Designing a minibinder against BOLA2

The target was Protein BOLA2 from Mesangiospermae, possibly a single domain of it: MGVTKEQVESSLTSKLKPSHLEVTDTSGGCGASFVVEIVSEQFEGKRLLERHRLVNAALEEEMKEIHALSIKKAITPEQWKQQQESVEPKSEA

The starting design was an 88-residue minibinder: PMENFLRFLKRLLYRKNKYGISYDYAIKEAEKLKEKVKAMPGDTRLAVDFIDFFLSLLRFYKKEGKSASSLKALIEYFIQLTEQELAQ

Predicted structure:
Amino acid sequence: MGVTKEQVESSLTSKLKPSHLEVTDTSGGCGASFVVEIVSEQFEGKRLLERHRLVNAALEEEMKEIHALSIKKAITPEQWKQQQESVEPKSEA
Amino acid sequence: PMENFLRFLKRLLYRKNKYGISYDYAIKEAEKLKEKVKAMPGDTRLAVDFIDFFLSLLRFYKKEGKSASSLKALIEYFIQLTEQELAQ
């Protein structure tokens, strides 16, 4: 029995206030390993390293008990939106 | 310098798999690399920041008494992170 997926989601939500969050337990439900996809405005203006640092800091308590953490995606809402709009004409105001 | 860190991590993983290594060994080697990278020509700040983050997590994992398999996972995480940075 390790950290629950809900505990990871709660900490990330409270600390980073993501607009999109996906947490996957990759240890078969044992709570030992997690993969995170997170979209947050708090990543604005930050390089990849700083974004990972923020996620790890938000999970400081959970990291005491988990075996491994992987961050698949740590992007801004703007980057998330651009991924959805790659070839579409931009709306004009 | 980022390429130097990536090579270092891959060598560290190799040593972990072949010999087993301690957290203290990993910390000491990362500290040595940090000083070597700081002395390199050009802008080394990004590589130093990556090494510092790696050191901070190594020290945290050691403090929490995490296993040798957790050390391996941490090294693999940083290889992945560093490859993502280099691919940008």

Every structure and every effect on binding described here was computed, not measured.

We began with F53→R/E85→M, which was predicted to weaken binding greatly. The binder's F53, on its third helix, had rested against L49, H52, R53 and N56 of a target helix, while E85, on its fourth, had formed a salt bridge with target R47. The variant could not be placed reliably. Bringing a positive charge near the target's arginine and removing a salt bridge could each have hurt, and the starting design remained the incumbent.

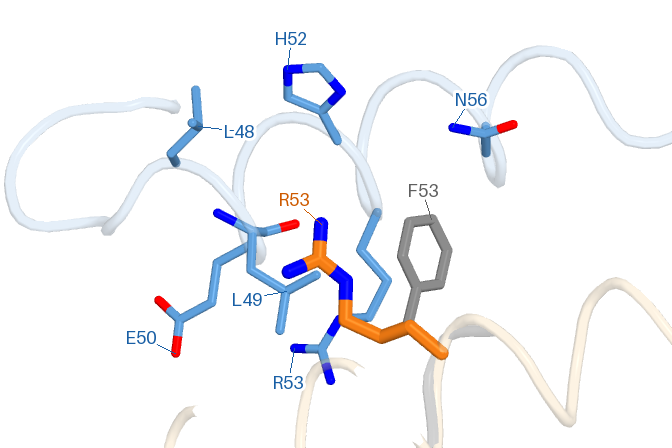
F53→R, laid onto the earlier design's pose near target L49, H52, R53 and N56, with the old side chain gray, the new one orange and target residues blue. Here and below, any dashes link polar atoms that lie close in one sampled model; only those that persist from model to model count as bonds in the text.

Carrying Q80→R, the binder was expected to bind more strongly than the incumbent. The glutamine, on the fourth helix, had hydrogen-bonded to S70 in a target strand, whereas the arginine found no lasting partner. The contacts did not explain the gain, but this variant became the incumbent.

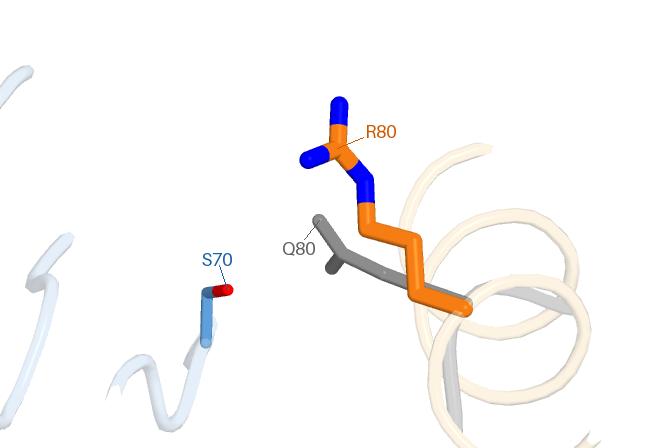
Q80→R beside target S70.

In the F53→Y variant, the modelled bond with the target was far weaker than in the incumbent. Tyrosine kept the packing against target L49 and R53 and hydrogen-bonded to N56, but lost touch with H52. Making room for the hydroxyl may have shifted the ring unfavorably in this particular design. We kept phenylalanine.

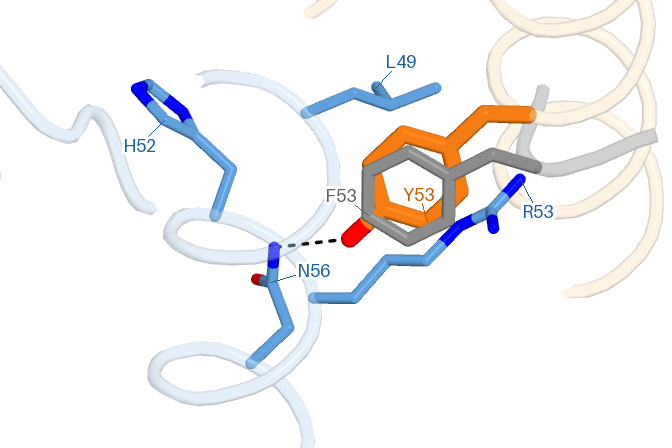
F53→Y among target L49, H52, R53 and N56.

P1→G/R80→M left predicted binding essentially unchanged. The binder's first residue had no stable contact in either form. Methionine at 80 lay against target K72, whose long hydrocarbon stem can accommodate a nonpolar neighbor. The binder's Y77 also gained packing on target S70, and its Q84 a hydrogen bond to the K72 backbone. These additions brought no net benefit, so the incumbent stayed.

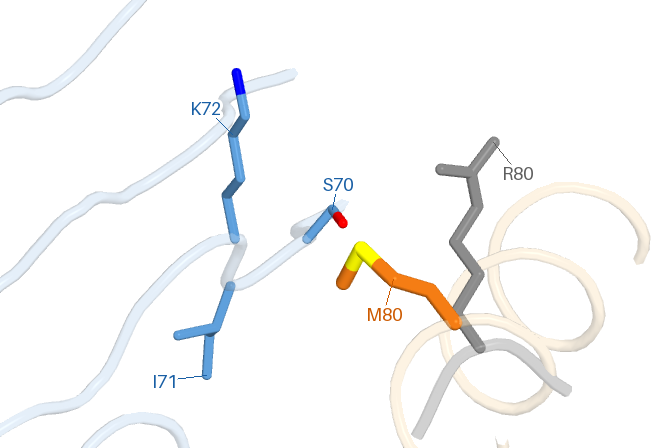
R80→M near target S70, I71 and K72.

Carrying F53→L, the binder was predicted to be much weaker than the incumbent. Leucine reached only target L49, giving up H52, R53 and N56. It is hydrophobic, but shorter than phenylalanine and branched, which suggested that this site needed reach and a broad surface too. The mutation was dropped.

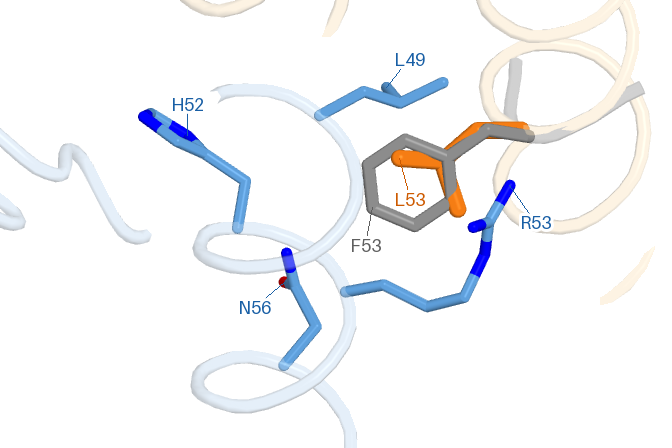
F53→L facing target L49, H52, R53 and N56.

In the Y25→F/F53→Y/E64→Y variant, the computed bond was weaker than in the incumbent. Position 25, on the binder's second helix, had no persistent target contact before or after. Y53 packed on target L49, R53 and N56 and hydrogen-bonded to N56, again without packing on H52. Y64, on the third helix, leaned on target K64 as the glutamate had. The loss was milder than with F53→Y alone, though we could not say which companion softened it.

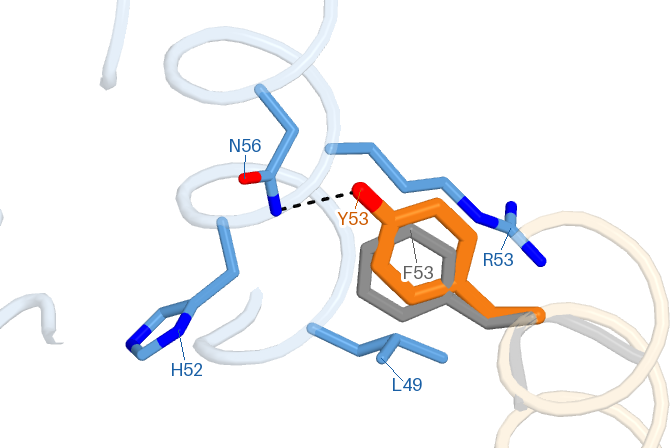
F53→Y with target L49, H52, R53 and N56.

L33→M/F53→Y/E64→Y was predicted to weaken binding. Position 33, also on the second helix, made no sustained contact as leucine or methionine, and the two tyrosines repeated their contacts from the previous round. Swapping one second-helix mutation for another had made no evident difference, and neither combination was kept.

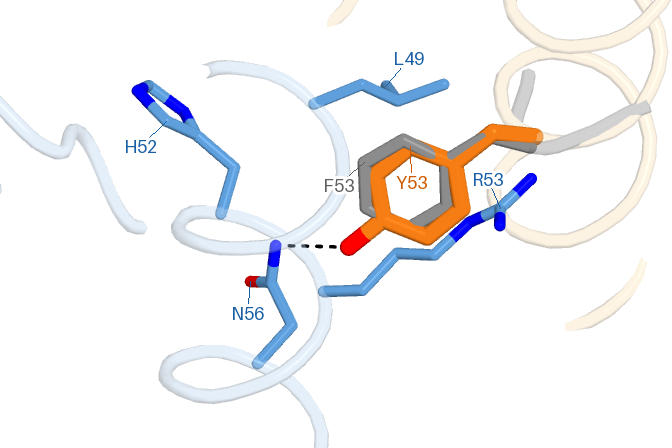
F53→Y against target L49, H52, R53 and N56.

Carrying A30→G, the binder was expected to bind about as well as the incumbent. This second-helix position lay away from the target. Glycine usually makes a helix less stable, but no cost to binding showed here. With nothing gained, alanine stayed.

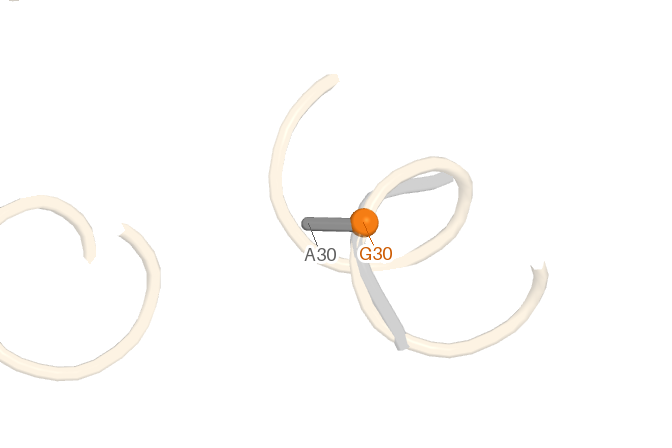
A30→G, with no target residue close enough to be drawn.

In the F60→H/K66→I/E85→D variant, the predicted bond was far weaker than in the incumbent. F60, on the third helix, had packed against target M63 and K64. The binder's loop residue K66 had hydrogen-bonded to the backbone of target M63, K64 and I66, and E85 had paired with R47. No dependable pose emerged for the variant. Histidine is more polar than phenylalanine, isoleucine has no side-chain hydrogen-bond donor, and aspartate is shorter than glutamate, so any of the three could have contributed. All were discarded.

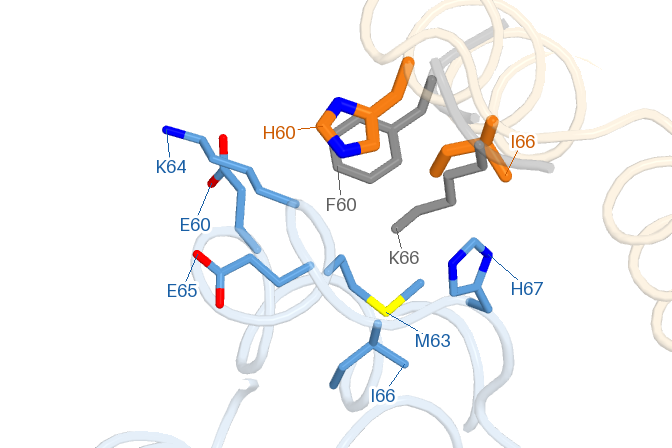
K66→I and F60→H near target M63, K64, I66 and H67.

D49→P weakened binding in the prediction. The aspartate, on the third helix, had only grazed target L49 and R53, while the proline's backbone hydrogen-bonded to R53. Proline tends to disturb helices, and it also removed a negative charge near that arginine. Either effect might have outweighed the new bond, and aspartate was retained.

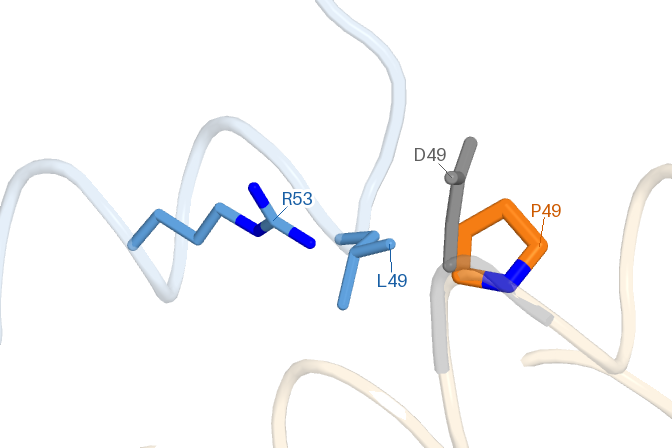
D49→P beside target L49 and R53.

Carrying F53→M, the binder was modelled as weaker than the incumbent. Methionine preserved the packing on target L49, H52 and R53 but missed N56. It cost less than leucine had, plausibly because its longer, flexible chain covered more of the site. It still fell short of the phenylalanine ring, which stayed.

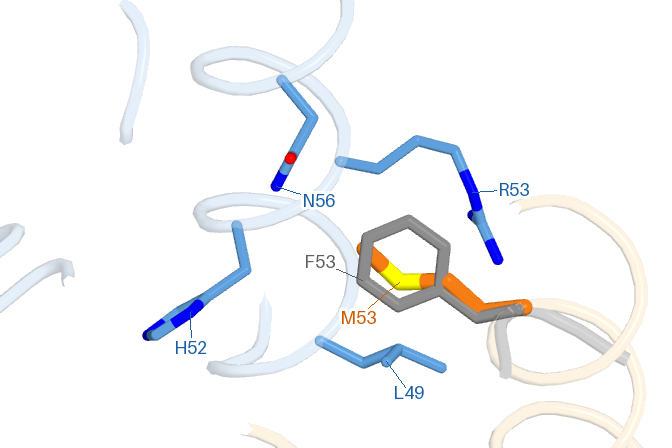
F53→M alongside target L49, H52, R53 and N56.

In the S70→T variant, the bond was predicted to be weaker than in the incumbent. The binder's S70, on the fourth helix, had packed against H67 in a target loop and hydrogen-bonded to both its side chain and its backbone. Threonine kept only the side-chain bond. Its extra methyl group probably interfered with a close fit, so serine remained.

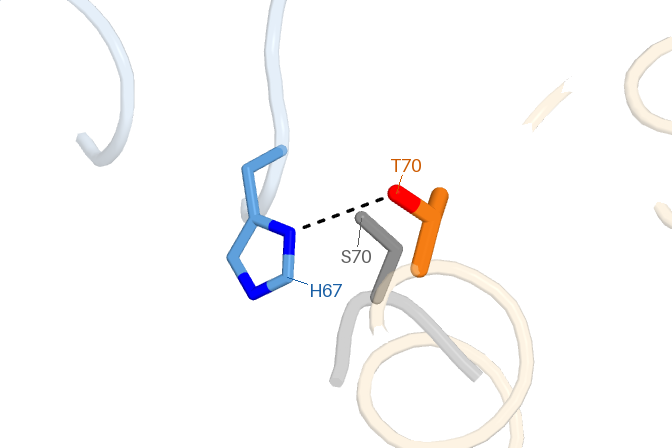
S70→T next to target H67.

F53→Y/R80→M was computed to weaken binding. Y53 packed on target L49, R53 and N56, hydrogen-bonding to N56 and to the H52 backbone, but lacked phenylalanine's packing on H52. M80, replacing an arginine with no regular partner, merely brushed target S70 and I71. Added hydrogen bonds had not been enough, and the incumbent, still the Q80→R design, held.

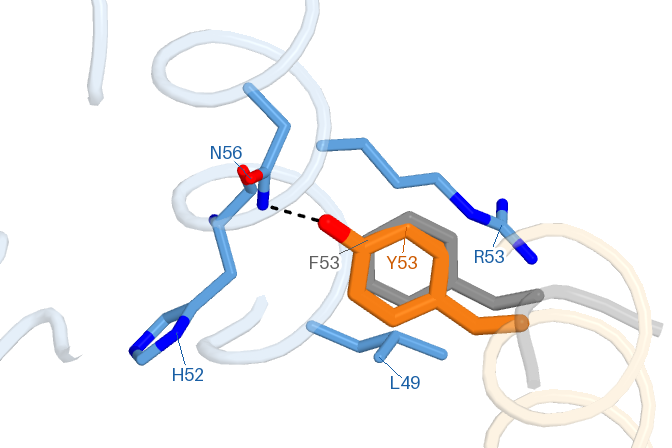
F53→Y near target L49, H52, R53 and N56.

Carrying E64→Y/R80→M/L81→F, the binder was predicted to be stronger than the incumbent. At 81, on the fourth helix, leucine had touched target L48 and H52, and phenylalanine extended that to L49. M80 settled against target K72, and Y64 maintained the contact with target K64. Elsewhere, the binder's Y61 gained packing on target A68 and a hydrogen bond to the L69 backbone, while Y77 gained packing on target S70 but lost its hydrogen bond to N56.

Fuller coverage of the target's leucines was an appealing explanation, especially as R80→M had shown no benefit earlier. But L81→F was never tried alone, so the credit belonged to the trio, which gave us our new incumbent.

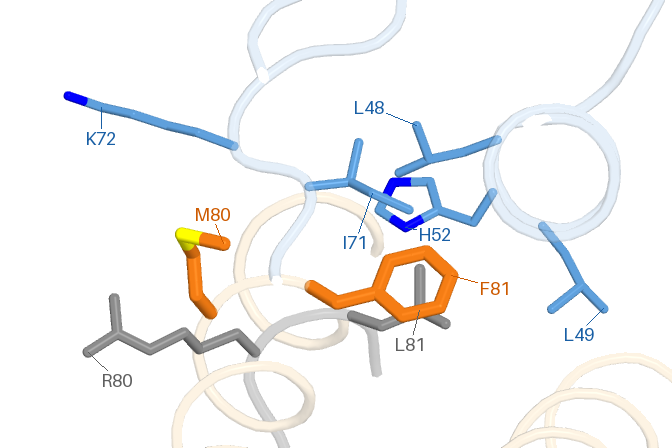
L81→F and R80→M with target L48, L49, H52, I71 and K72.

In the F53→Y/F78→M variant, the modelled bond was stronger than in the incumbent. Position 78, on the fourth helix, had no consistent target contact either way. Y53 packed on target L49 and R53 and hydrogen-bonded to N56, just as when it had fared so badly alone, so its own contacts could not explain the reversal. Its surroundings had changed, however: F81 now covered L49 and H52, and Y77 had released N56. That may have made tyrosine a better fit, or M78 may have helped indirectly. Both mutations were carried forward.

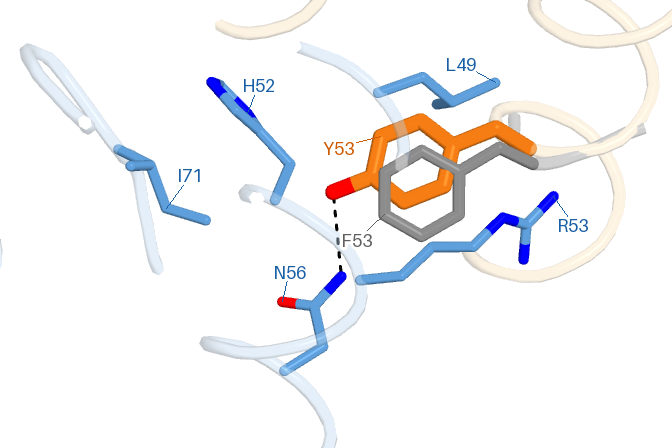
F53→Y amid target L49, H52, R53, N56 and I71.

F50→L/S67→K was expected to weaken binding. F50, on the third helix, had packed against target L49, which leucine scarcely reached. In the binder's loop, K67 packed on target H67 where serine had only skimmed it, and E85 gained contact with target L48. Thinner coverage of L49 was a plausible cause, although the two mutations were not separated. Neither was kept.

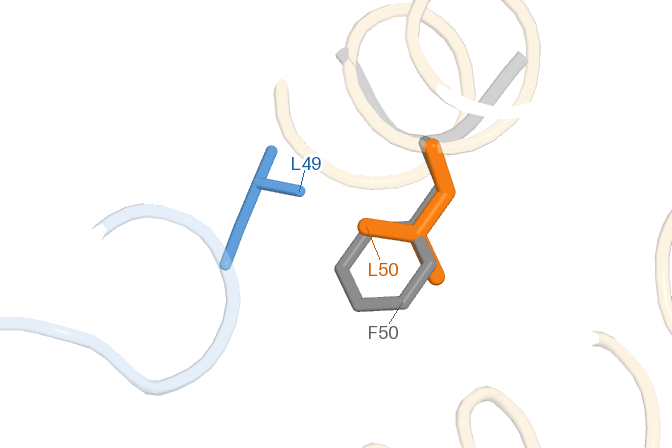
F50→L beside target L49.

Carrying Y53→L/S69→Y/Y77→H, the binder was predicted to be far weaker than the incumbent. Leucine at 53 again reached only target L49, losing R53 and N56. On the fourth helix, Y69 gave up serine's hydrogen bond to target H67 and only grazed target S33. Y77 had hydrogen-bonded to target H52 and packed on H52, S70 and I71, but histidine retained only I71. The binder's S70 also lost a hydrogen bond to H67, while D49 gained packing on target L49. With losses so widespread, no single mutation could be blamed, and the incumbent stood.

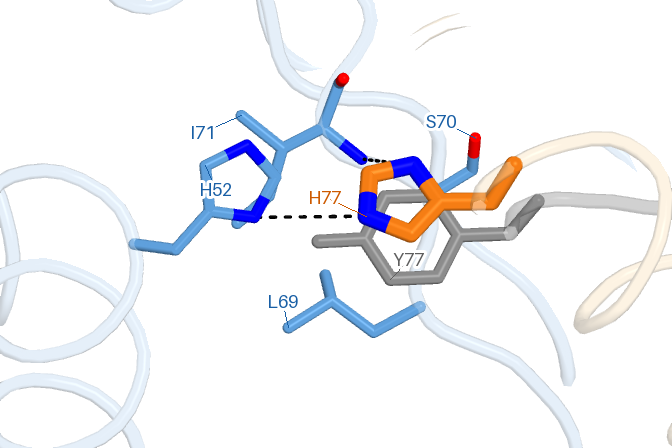
Y77→H near target H52, L69, S70 and I71.

The best design overall therefore carried F53→Y/E64→Y/F78→M/Q80→M/L81→F relative to the start. It was predicted to bind far more strongly, with a confidently modelled interface.

Its sequence was: PMENFLRFLKRLLYRKNKYGISYDYAIKEAEKLKEKVKAMPGDTRLAVDFIDYFLSLLRFYKKYGKSASSLKALIEYMIMFTEQELAQ

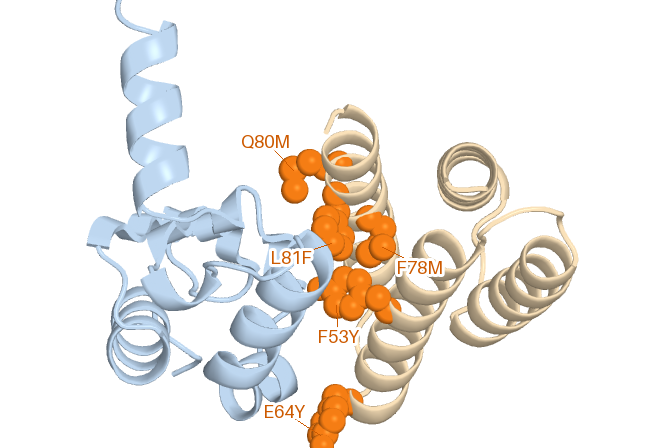
The final complex, with the target pale blue, the binder pale orange and side chains that differ from the start as orange spheres.

So what did this target want? The predictions favored broad aromatic side chains over the target helix bearing L48, L49, H52, R53 and N56, supplied by the binder's F50, Y53 and F81, with Y77 bridging from H52 to the neighboring strand. At 53, phenylalanine was the more dependable choice, and tyrosine won only alongside M78 in the design already carrying Y64, M80 and F81.

Around that core, the favored design placed F60 and Y64 against the target's M63 and K64 region, Y61 along A68 and L69, and M80 and Q84 at K72. Its other polar anchors were K66, donating hydrogen bonds to the target backbone, and the small serines at 69 and 70, holding target H67. Several of these were changed only in groups or never changed, so their individual importance remained uncertain.

The predictions argued against leucine or methionine at 53, proline at 49, threonine at 70, and combinations that stripped away aromatic packing and polar anchors together. An extra hydrogen bond was no guarantee of stronger predicted binding, and a side chain's worth could depend on the rest of the design.